# Fitting a minibinder to a RelE/ParE family toxin

The binder covers a patch of helical surface and an adjoining strand on a bacterial RelE/ParE family toxin, part of a type II toxin-antitoxin system. The patch mixes hydrophobic side chains, small residues and charged groups.

Target sequence: MPYSVEFTEAARKAFLRLPAGVKAKIGSSIDSLGSNPRPRGCKKLRGEESMYHVRVGDYRNVYEIRDRVLLVLILRIGHRREVYR

Starting binder, 94 residues: DNVSFEVEYKYEGFTGFAILVNGKIIFIIAGPNTLLFFSIPAKNLSEEEQRKLMEEAVRETLERQGGFSEKEKKEIMEFANRLFDEFMKEKKKQ

Backbone model:
């Protein structure tokens, strides 16, 4: 059963500021999370039960998986040279 | 990850993206206080069938998010259809 995808306000703002070609790559990666929220290459965040990230080119997408409600919540999108929290 | 092409369309405070990738059309519709993100199949469907699937996905996404007036829902649906028209116009050029 596919997961719904939603964005936090922070993730929405970050997504809209991406360069156009990057938007397409990140958008495709996020859509795929709806079908498989734990793809090959995803990494669980240390100390977090439900938070993961995936790399898409020079960017990282930090997201939360809420299995009980079949939801992928996009938390942050940032360039890998930036500090992630 | 195999993006065939993409369309960006801006109209009246909305920005939309439609991306043809891996046999699907991904729609991203951003307004002042909203972001809709969904996909529909691109293969083995007529343009009219694809439009109806897009419209259903918009309705479902708005209901899931909640908090939209009927006027806001109408405005978002009208934008979605404009984005779809632009996507189909560009697809024909491919």
């Amino acid at each position: 059963m596919p997961y719904s995808v939603e964005f936090t306000e922070a993730a929405r703002k970050a997504f809209l500021r991406l360069p156009a070609g990057v938007k397409a790559k990140i958008g495709s990666s996020i859509d795929s999370l709806g079908s498989n929220p734990r793809p090959r290459g995803c990494k669980k965040l240390r100390g977090e039960e439900s938070m993961y990230h995936v790399r898409v080119g020079d960017y990282r997408n930090v997201y939360e998986i809420r299995d009980r409600v079949l939801l992928v919540l996009i938390l942050r999108i940032g360039h890998r040279r930036e500090v992630y929290r | 990850d195999n993006v065939s092409f993409e369309v960006e369309y801006k109209y009246e405070g909305f920005t939309g993206f439609a991306i043809l990738v891996n046999g699907k059309i991904i729609f991203i519709i951003a307004g002042p206080n909203t972001l809709l993100f969904f996909s529909i199949p691109a293969k083995n469907l007529s343009e009219e069938e694809q439009r109806k699937l897009m419209e259903e996905a918009v309705r479902e996404t708005l209901e899931r998010q909640g908090g939209f007036s009927e006027k806001e829902k109408k405005e978002i649906m009208e934008f979605a259809n404009r984005l779809f028209d632009e996507f189909m116009k560009e697809k024909k050029k491919q």

The binder faces the toxin with several strands, their loops and its first helix. Each round alters the incumbent, the best design so far, and is judged against it. All structures and binding outcomes here are predictions, with no affinity measurements to back them.

## The binder's central strands and their margins

What happens when F17E and F37Q enter the binder's second and fourth strands together? The predicted effect is strongly negative. Binder Phe17 originally rests against target Lys23, while Phe37 nestles among target Val5, Phe7, Gly27, Ile30 and Asp31. The variant cannot be placed reliably on the toxin, so its contacts are unknown. Lost hydrophobic surface is a plausible cause, but neither change can be singled out.

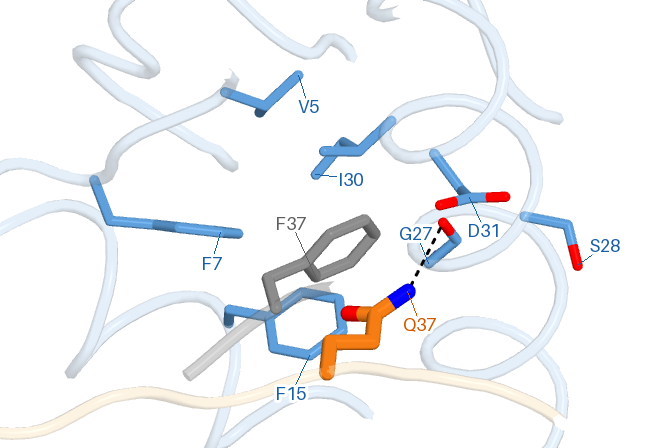
F37Q is shown with the old side chain in gray, the new in orange, and target residues including Val5, Phe7 and Ile30 in blue. Dashes in these pictures mark polar contacts in a single prediction; the discussion ignores those that don't recur across predictions.

How does F37V fare alone? It is predicted to weaken binding greatly, and again no dependable complex emerges. Valine is hydrophobic, but probably too short to fill the space that the ring occupies between the target's strand and helix.

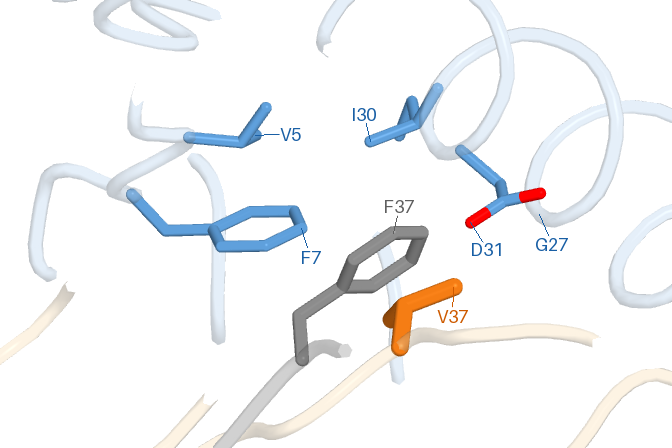
F37V appears among target Val5, Phe7, Gly27, Ile30 and Asp31.

What about K24H in the third strand, with P32D in the following loop? The pair is computed to be highly unfavorable. Binder Lys24 forms a salt bridge with target Asp31, whereas histidine, shorter and mostly uncharged, finds no lasting partner. Binder Asp32 keeps the proline's backbone hydrogen bond to target Arg12. The lost bridge is the visible suspect, though removing proline could also loosen the loop.

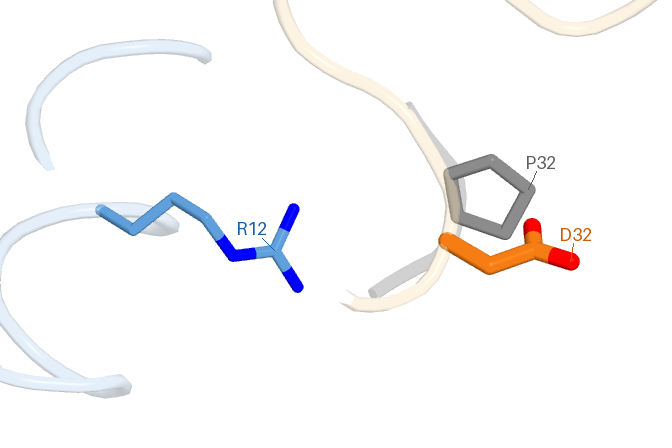
P32D is shown beside target Arg12.

Does A30D, further along the third strand, help or hurt? Its predicted effect is sharply negative. Binder Ala30 touches target Leu16, and aspartate keeps that contact while adding a salt bridge to target Arg12. Pressing a charge against leucine, partly away from water, probably costs more than the bridge returns.

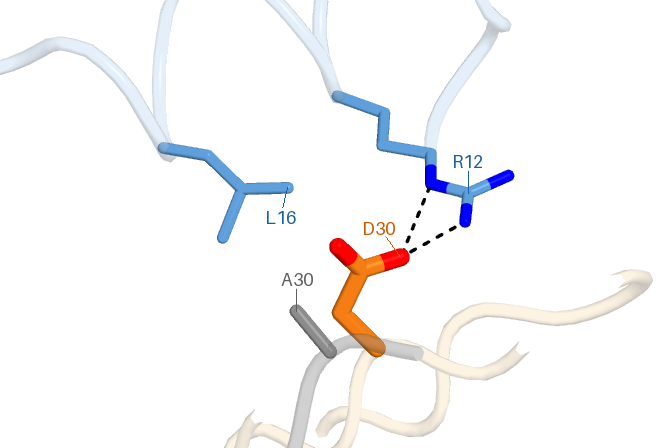
A30D is drawn with target Arg12 and Leu16.

## Around the target's Glu6 and Asp31

What does R64M do in the binder's first helix? It is predicted to weaken binding substantially. Binder Arg64 lies against target Ser4 and forms a salt bridge with target Glu6. Methionine retains only the Ser4 contact, and binder Gln65 loses its hydrogen bond to that same glutamate. A new contact between binder Phe17 and target Leu16 apparently cannot make up for these polar losses.

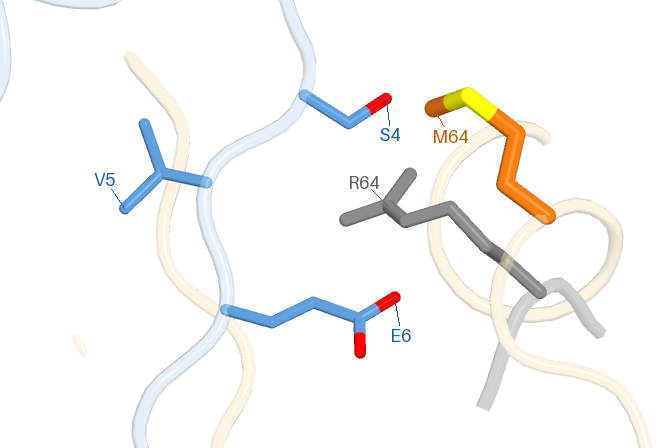
R64M is shown with target Ser4, Val5 and Glu6.

And an aromatic side chain there, R64Y? This is computed to be very unfavorable. Tyrosine can donate a hydrogen bond but lacks arginine's positive charge, which presumably matters opposite target Glu6. The modelled placement is too uncertain to show new contacts.

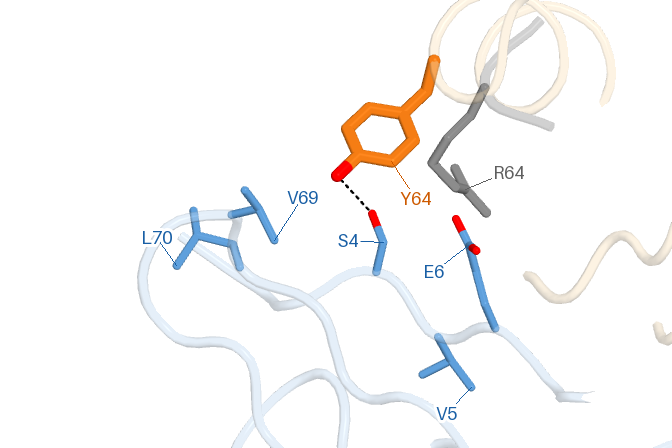
R64Y appears with target Ser4, Val5, Glu6, Val69 and Leu70.

Back on the third strand, what follows from K24L? The predicted effect is large and negative, and no trustworthy bound arrangement is found. Leucine cannot reproduce lysine's salt bridge to target Asp31. Together with the histidine variant, this suggests that the position needs a positive charge. The starting design remains the incumbent.

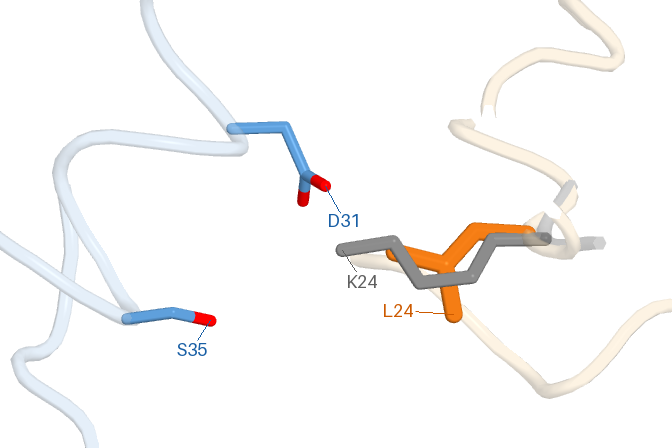
K24L is laid onto the earlier design's pose, beside target Asp31 and Ser35.

## The rim of the interface

How does N33S play out in the loop between the third and fourth strands? It is predicted to strengthen binding, and the variant becomes the incumbent. Binder Asn33 has no persistent contact with the toxin, while serine grazes target Glu9 and Arg12. Elsewhere, binder Phe17 now meets target Phe15. The loop may settle differently, but such faint contacts offer little explanation.

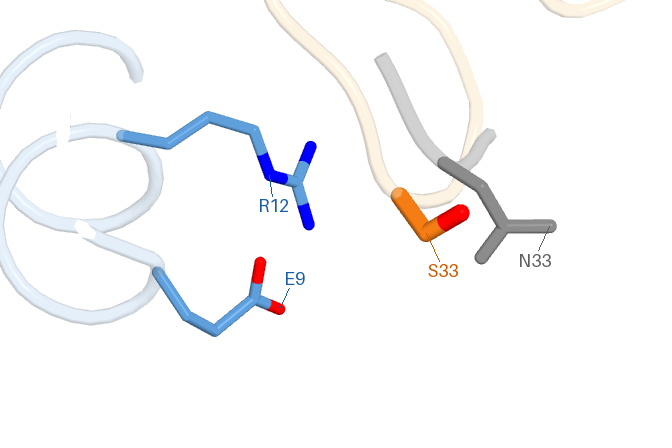
N33S is shown near target Glu9 and Arg12.

What if V21A in the second strand accompanies Q65L in the helix? The combination is computed to be favorable, and both changes carry forward. Binder Val21 leans on target Ser28. Alanine only brushes it, perhaps making room for the hydrogen bond that binder Asn22 now forms with that serine. Binder Leu65 stays against target Glu6 without glutamine's hydrogen bond. Either change, or both, could account for the gain.

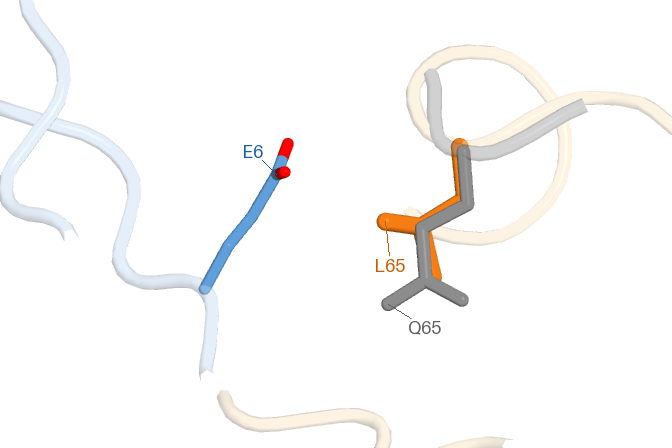
Q65L is drawn next to target Glu6.

## Along the target's helices

Where does I26M in the third strand lead? The predicted effect is strongly negative. Binder Ile26 contacts target Ser28 and Asp31, but methionine meets Gly27 and Ser28, and the whole binder shifts. Binder Val3 and Glu6 leave target Ala24, and binder Phe17 leaves target Phe15, while new contacts form at target Ala20 and Lys23. Isoleucine's stiffer, branched shape may help hold the strands in position.

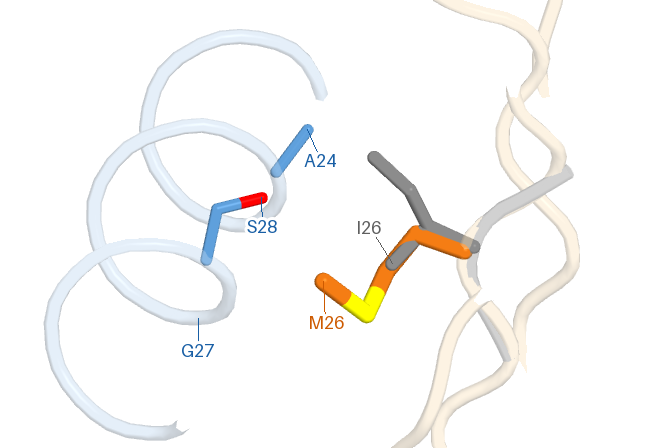
I26M appears with target Ala24, Gly27 and Ser28, the old binder laid onto the new pose.

What comes of pairing F17H with L35Y in the fourth strand? They are predicted to weaken binding markedly. In this comparison binder Phe17 touches target Phe15, Leu16 and Lys23, whereas histidine keeps only Lys23, adding a hydrogen bond to it. Binder Tyr35 preserves leucine's contacts with target Phe7 and Arg12 and reaches Leu16, but binder Gly31 and Pro32 lose their backbone hydrogen bonds to Arg12. Extra polarity at either site could be responsible.

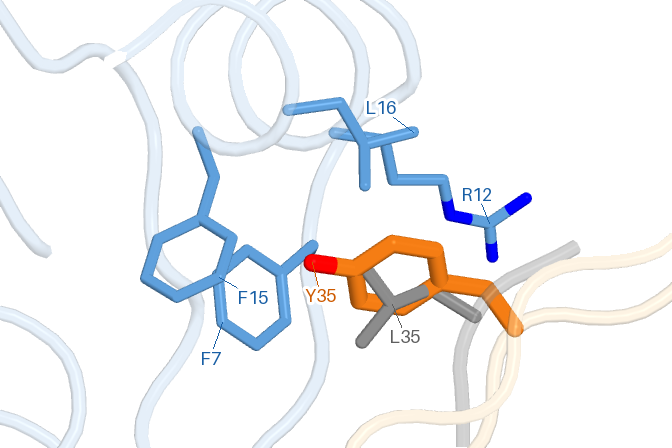
L35Y is shown among target Phe7, Arg12, Phe15 and Leu16.

How do two bulkier residues fare, I19W in the second strand and P32Y in the loop? Together they are computed to be highly unfavorable. Binder Ile19 sits against target Ala24. Tryptophan also reaches target Gly27 and forms hydrogen bonds with Ser28 and the Ala24 backbone. However, binder Asn22 loses target Ser28, binder Glu6 loses target Ala24, and neither Gly31 nor Tyr32 of the binder bonds to target Arg12. The added bulk may displace more than it contributes, though the blame cannot be divided.

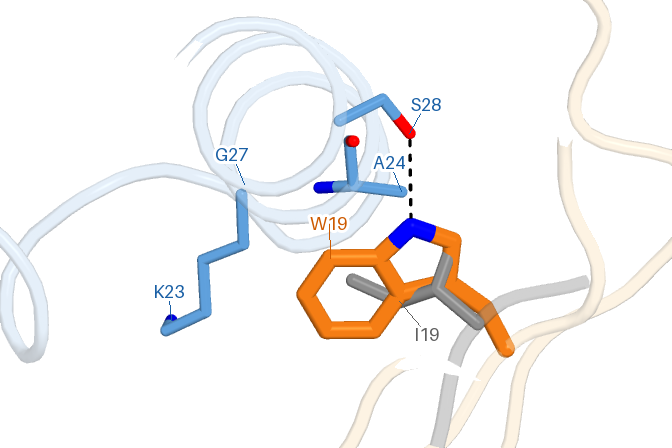
I19W is drawn with target Lys23, Ala24, Gly27 and Ser28.

What is the effect of L35I, which exchanges leucine for its isomer? It is predicted to weaken binding greatly. Isoleucine keeps target Phe7 but trades Arg12 for Phe15, and the binder moves. Binder Val3 and Glu6 slide from target Ala24 to Ala20, binder Phe17 loses target Phe15, and binder Asp1 gains a salt bridge to target Lys25. Branching next to the backbone seems to fit this site poorly.

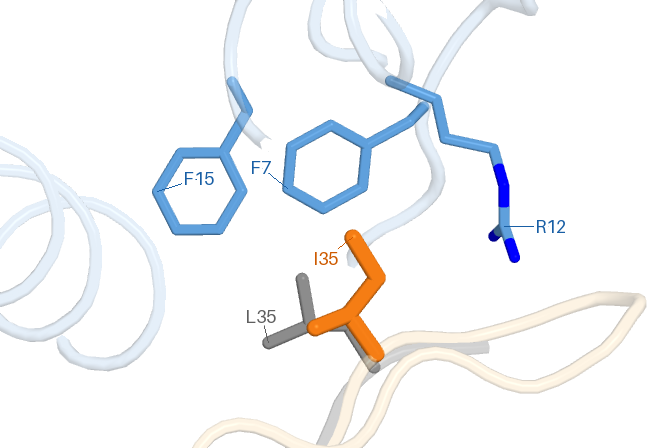
L35I appears with target Phe7, Arg12 and Phe15, the old binder laid onto the new pose.

And L35F, along with the reversal S33N? The predicted effect is about neutral, so the incumbent stays. Binder Phe35 retains target Phe7 and Arg12 and adds Leu16, while Asn33 gives up serine's light contacts. Binder Phe17 parts from target Phe15, and the backbone bonds from binder Gly31 and Pro32 to target Arg12 disappear. Those bonds may be dispensable, or the larger hydrophobic ring may compensate.

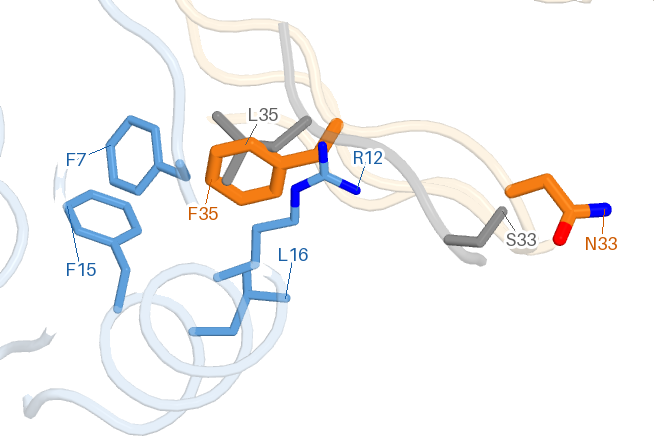
L35F and S33N are shown with target Phe7, Arg12, Phe15 and Leu16.

What does E6F do on the binder's first strand? Its predicted effect is positive, and it joins the incumbent. Binder Glu6 touches only target Ala24, whereas phenylalanine spreads over Ala20, Gly21 and Ala24. These small residues leave a shallow nonpolar surface that probably suits a flat ring better than a carboxylate. Binder Glu8 also gains a salt bridge to target Lys23.

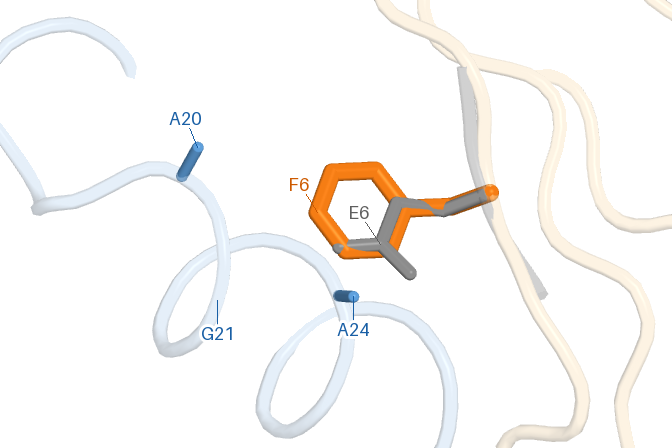
E6F is drawn against target Ala20, Gly21 and Ala24.

With Phe6 in the binder, how does S33N fare alone? It is computed to make little difference, and serine is kept. Asparagine still skims target Arg12 but no longer Glu9. Serine's earlier advantage therefore seems to depend on the surrounding design.

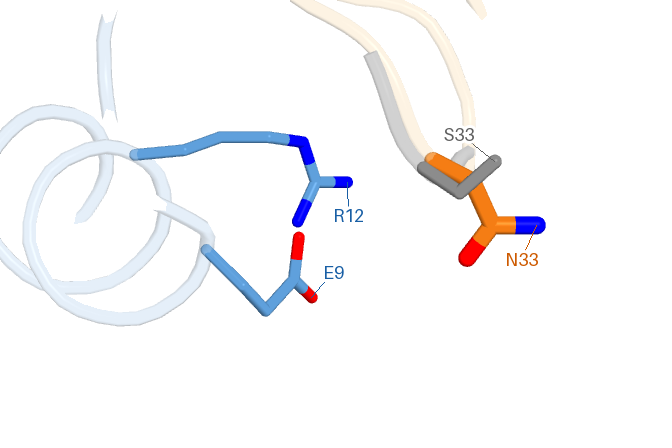
S33N is shown near target Glu9 and Arg12.

What about F17M in the second strand? Predicted binding is essentially unchanged, and the incumbent stands. Binder Phe17 contacts target Phe15 and Lys23, while methionine lies along target Ala20, Lys23 and Ala24. A flexible hydrophobic chain can apparently find comparable packing without a ring.

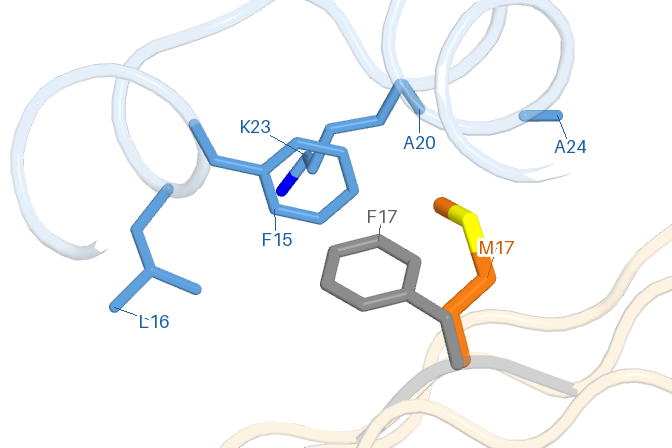
F17M appears with target Phe15, Leu16, Ala20, Lys23 and Ala24.

How does F17K turn out alongside S33T? The pair is computed to be strongly unfavorable. Binder Lys17 remains against target Lys23 but loses Phe15, and Thr33 keeps only a glancing contact with target Arg12. Also gone are the links from binder Phe6 to target Gly21 and binder Glu8 to target Lys23, and binder Arg64's hydrogen bond to target Ser4. Repulsion between the lysines is plausible, although threonine may contribute.

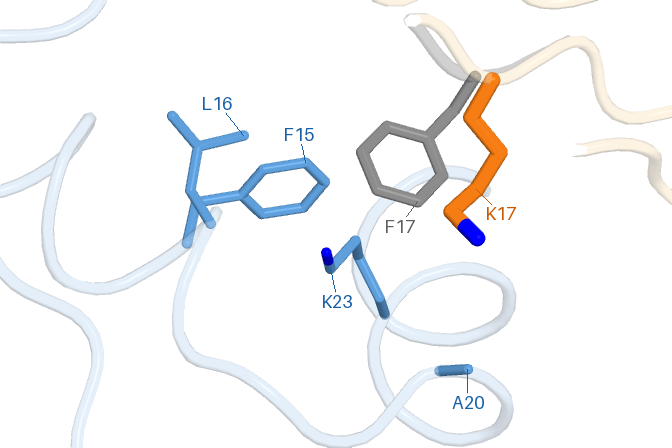
F17K is shown with target Phe15, Leu16, Ala20 and Lys23.

## The target's strand

What results from a small polar residue in the binder's helix, R64S? The predicted effect is negative, and arginine stays. Serine hardly reaches target Glu6, giving up the salt bridge there along with the packing and hydrogen bond at target Ser4. Lost charge could explain all three replacements at this position, though the contacts do not show why this setback is milder.

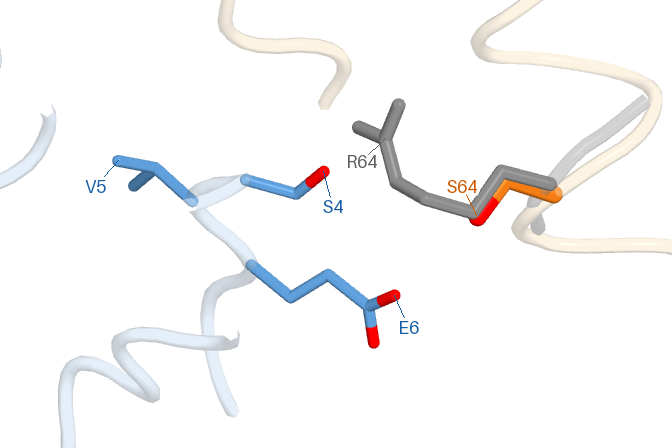
R64S is drawn beside target Ser4, Val5 and Glu6.

## The whole interface

The best design of the series carries E6F, V21A, N33S and Q65L. It is predicted to bind far better than the start, and its interface is modelled with confidence.

Final sequence: DNVSFFVEYKYEGFTGFAILANGKIIFIIAGPSTLLFFSIPAKNLSEEEQRKLMEEAVRETLERLGGFSEKEKKEIMEFANRLFDEFMKEKKKQ

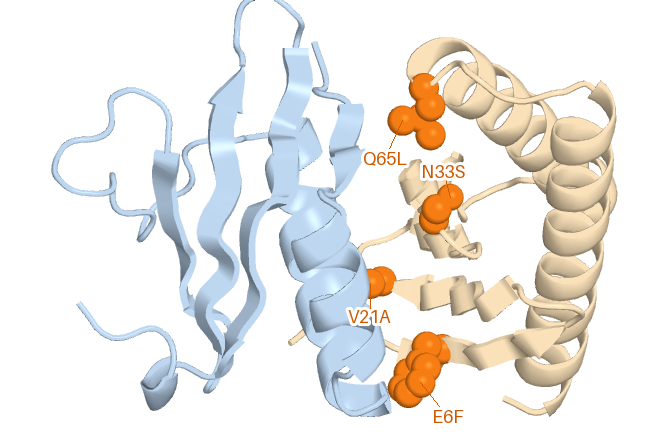
The final complex shows the target in pale blue and the binder in pale orange, with side chains that differ from the start as orange spheres.

The predictions favor a hydrophobic center with closely matched shapes: binder Phe37 among target Val5, Phe7 and Ile30, binder Ile26 against target Ser28 and Asp31, and binder Leu35, or possibly phenylalanine, by target Phe7 and Arg12. Binder position 17 accepts phenylalanine or methionine, and a ring at position 6 suits target Ala20, Gly21 and Ala24.

Around that center, they favor positive partners for the target's acids, with binder Lys24 facing Asp31 and binder Arg64 facing Glu6. Binder Ala21 and Leu65 are supported only as a pair, and Ser33 only in some settings. The predictions argue against removing either positive charge, shrinking Phe37, putting methionine at position 26 or isoleucine at 35, and replacing Ala30 with an acid beside target Leu16. Polar residues at binder position 17 and bulky rings at 19 and 32 also look risky, although that evidence comes only from paired changes.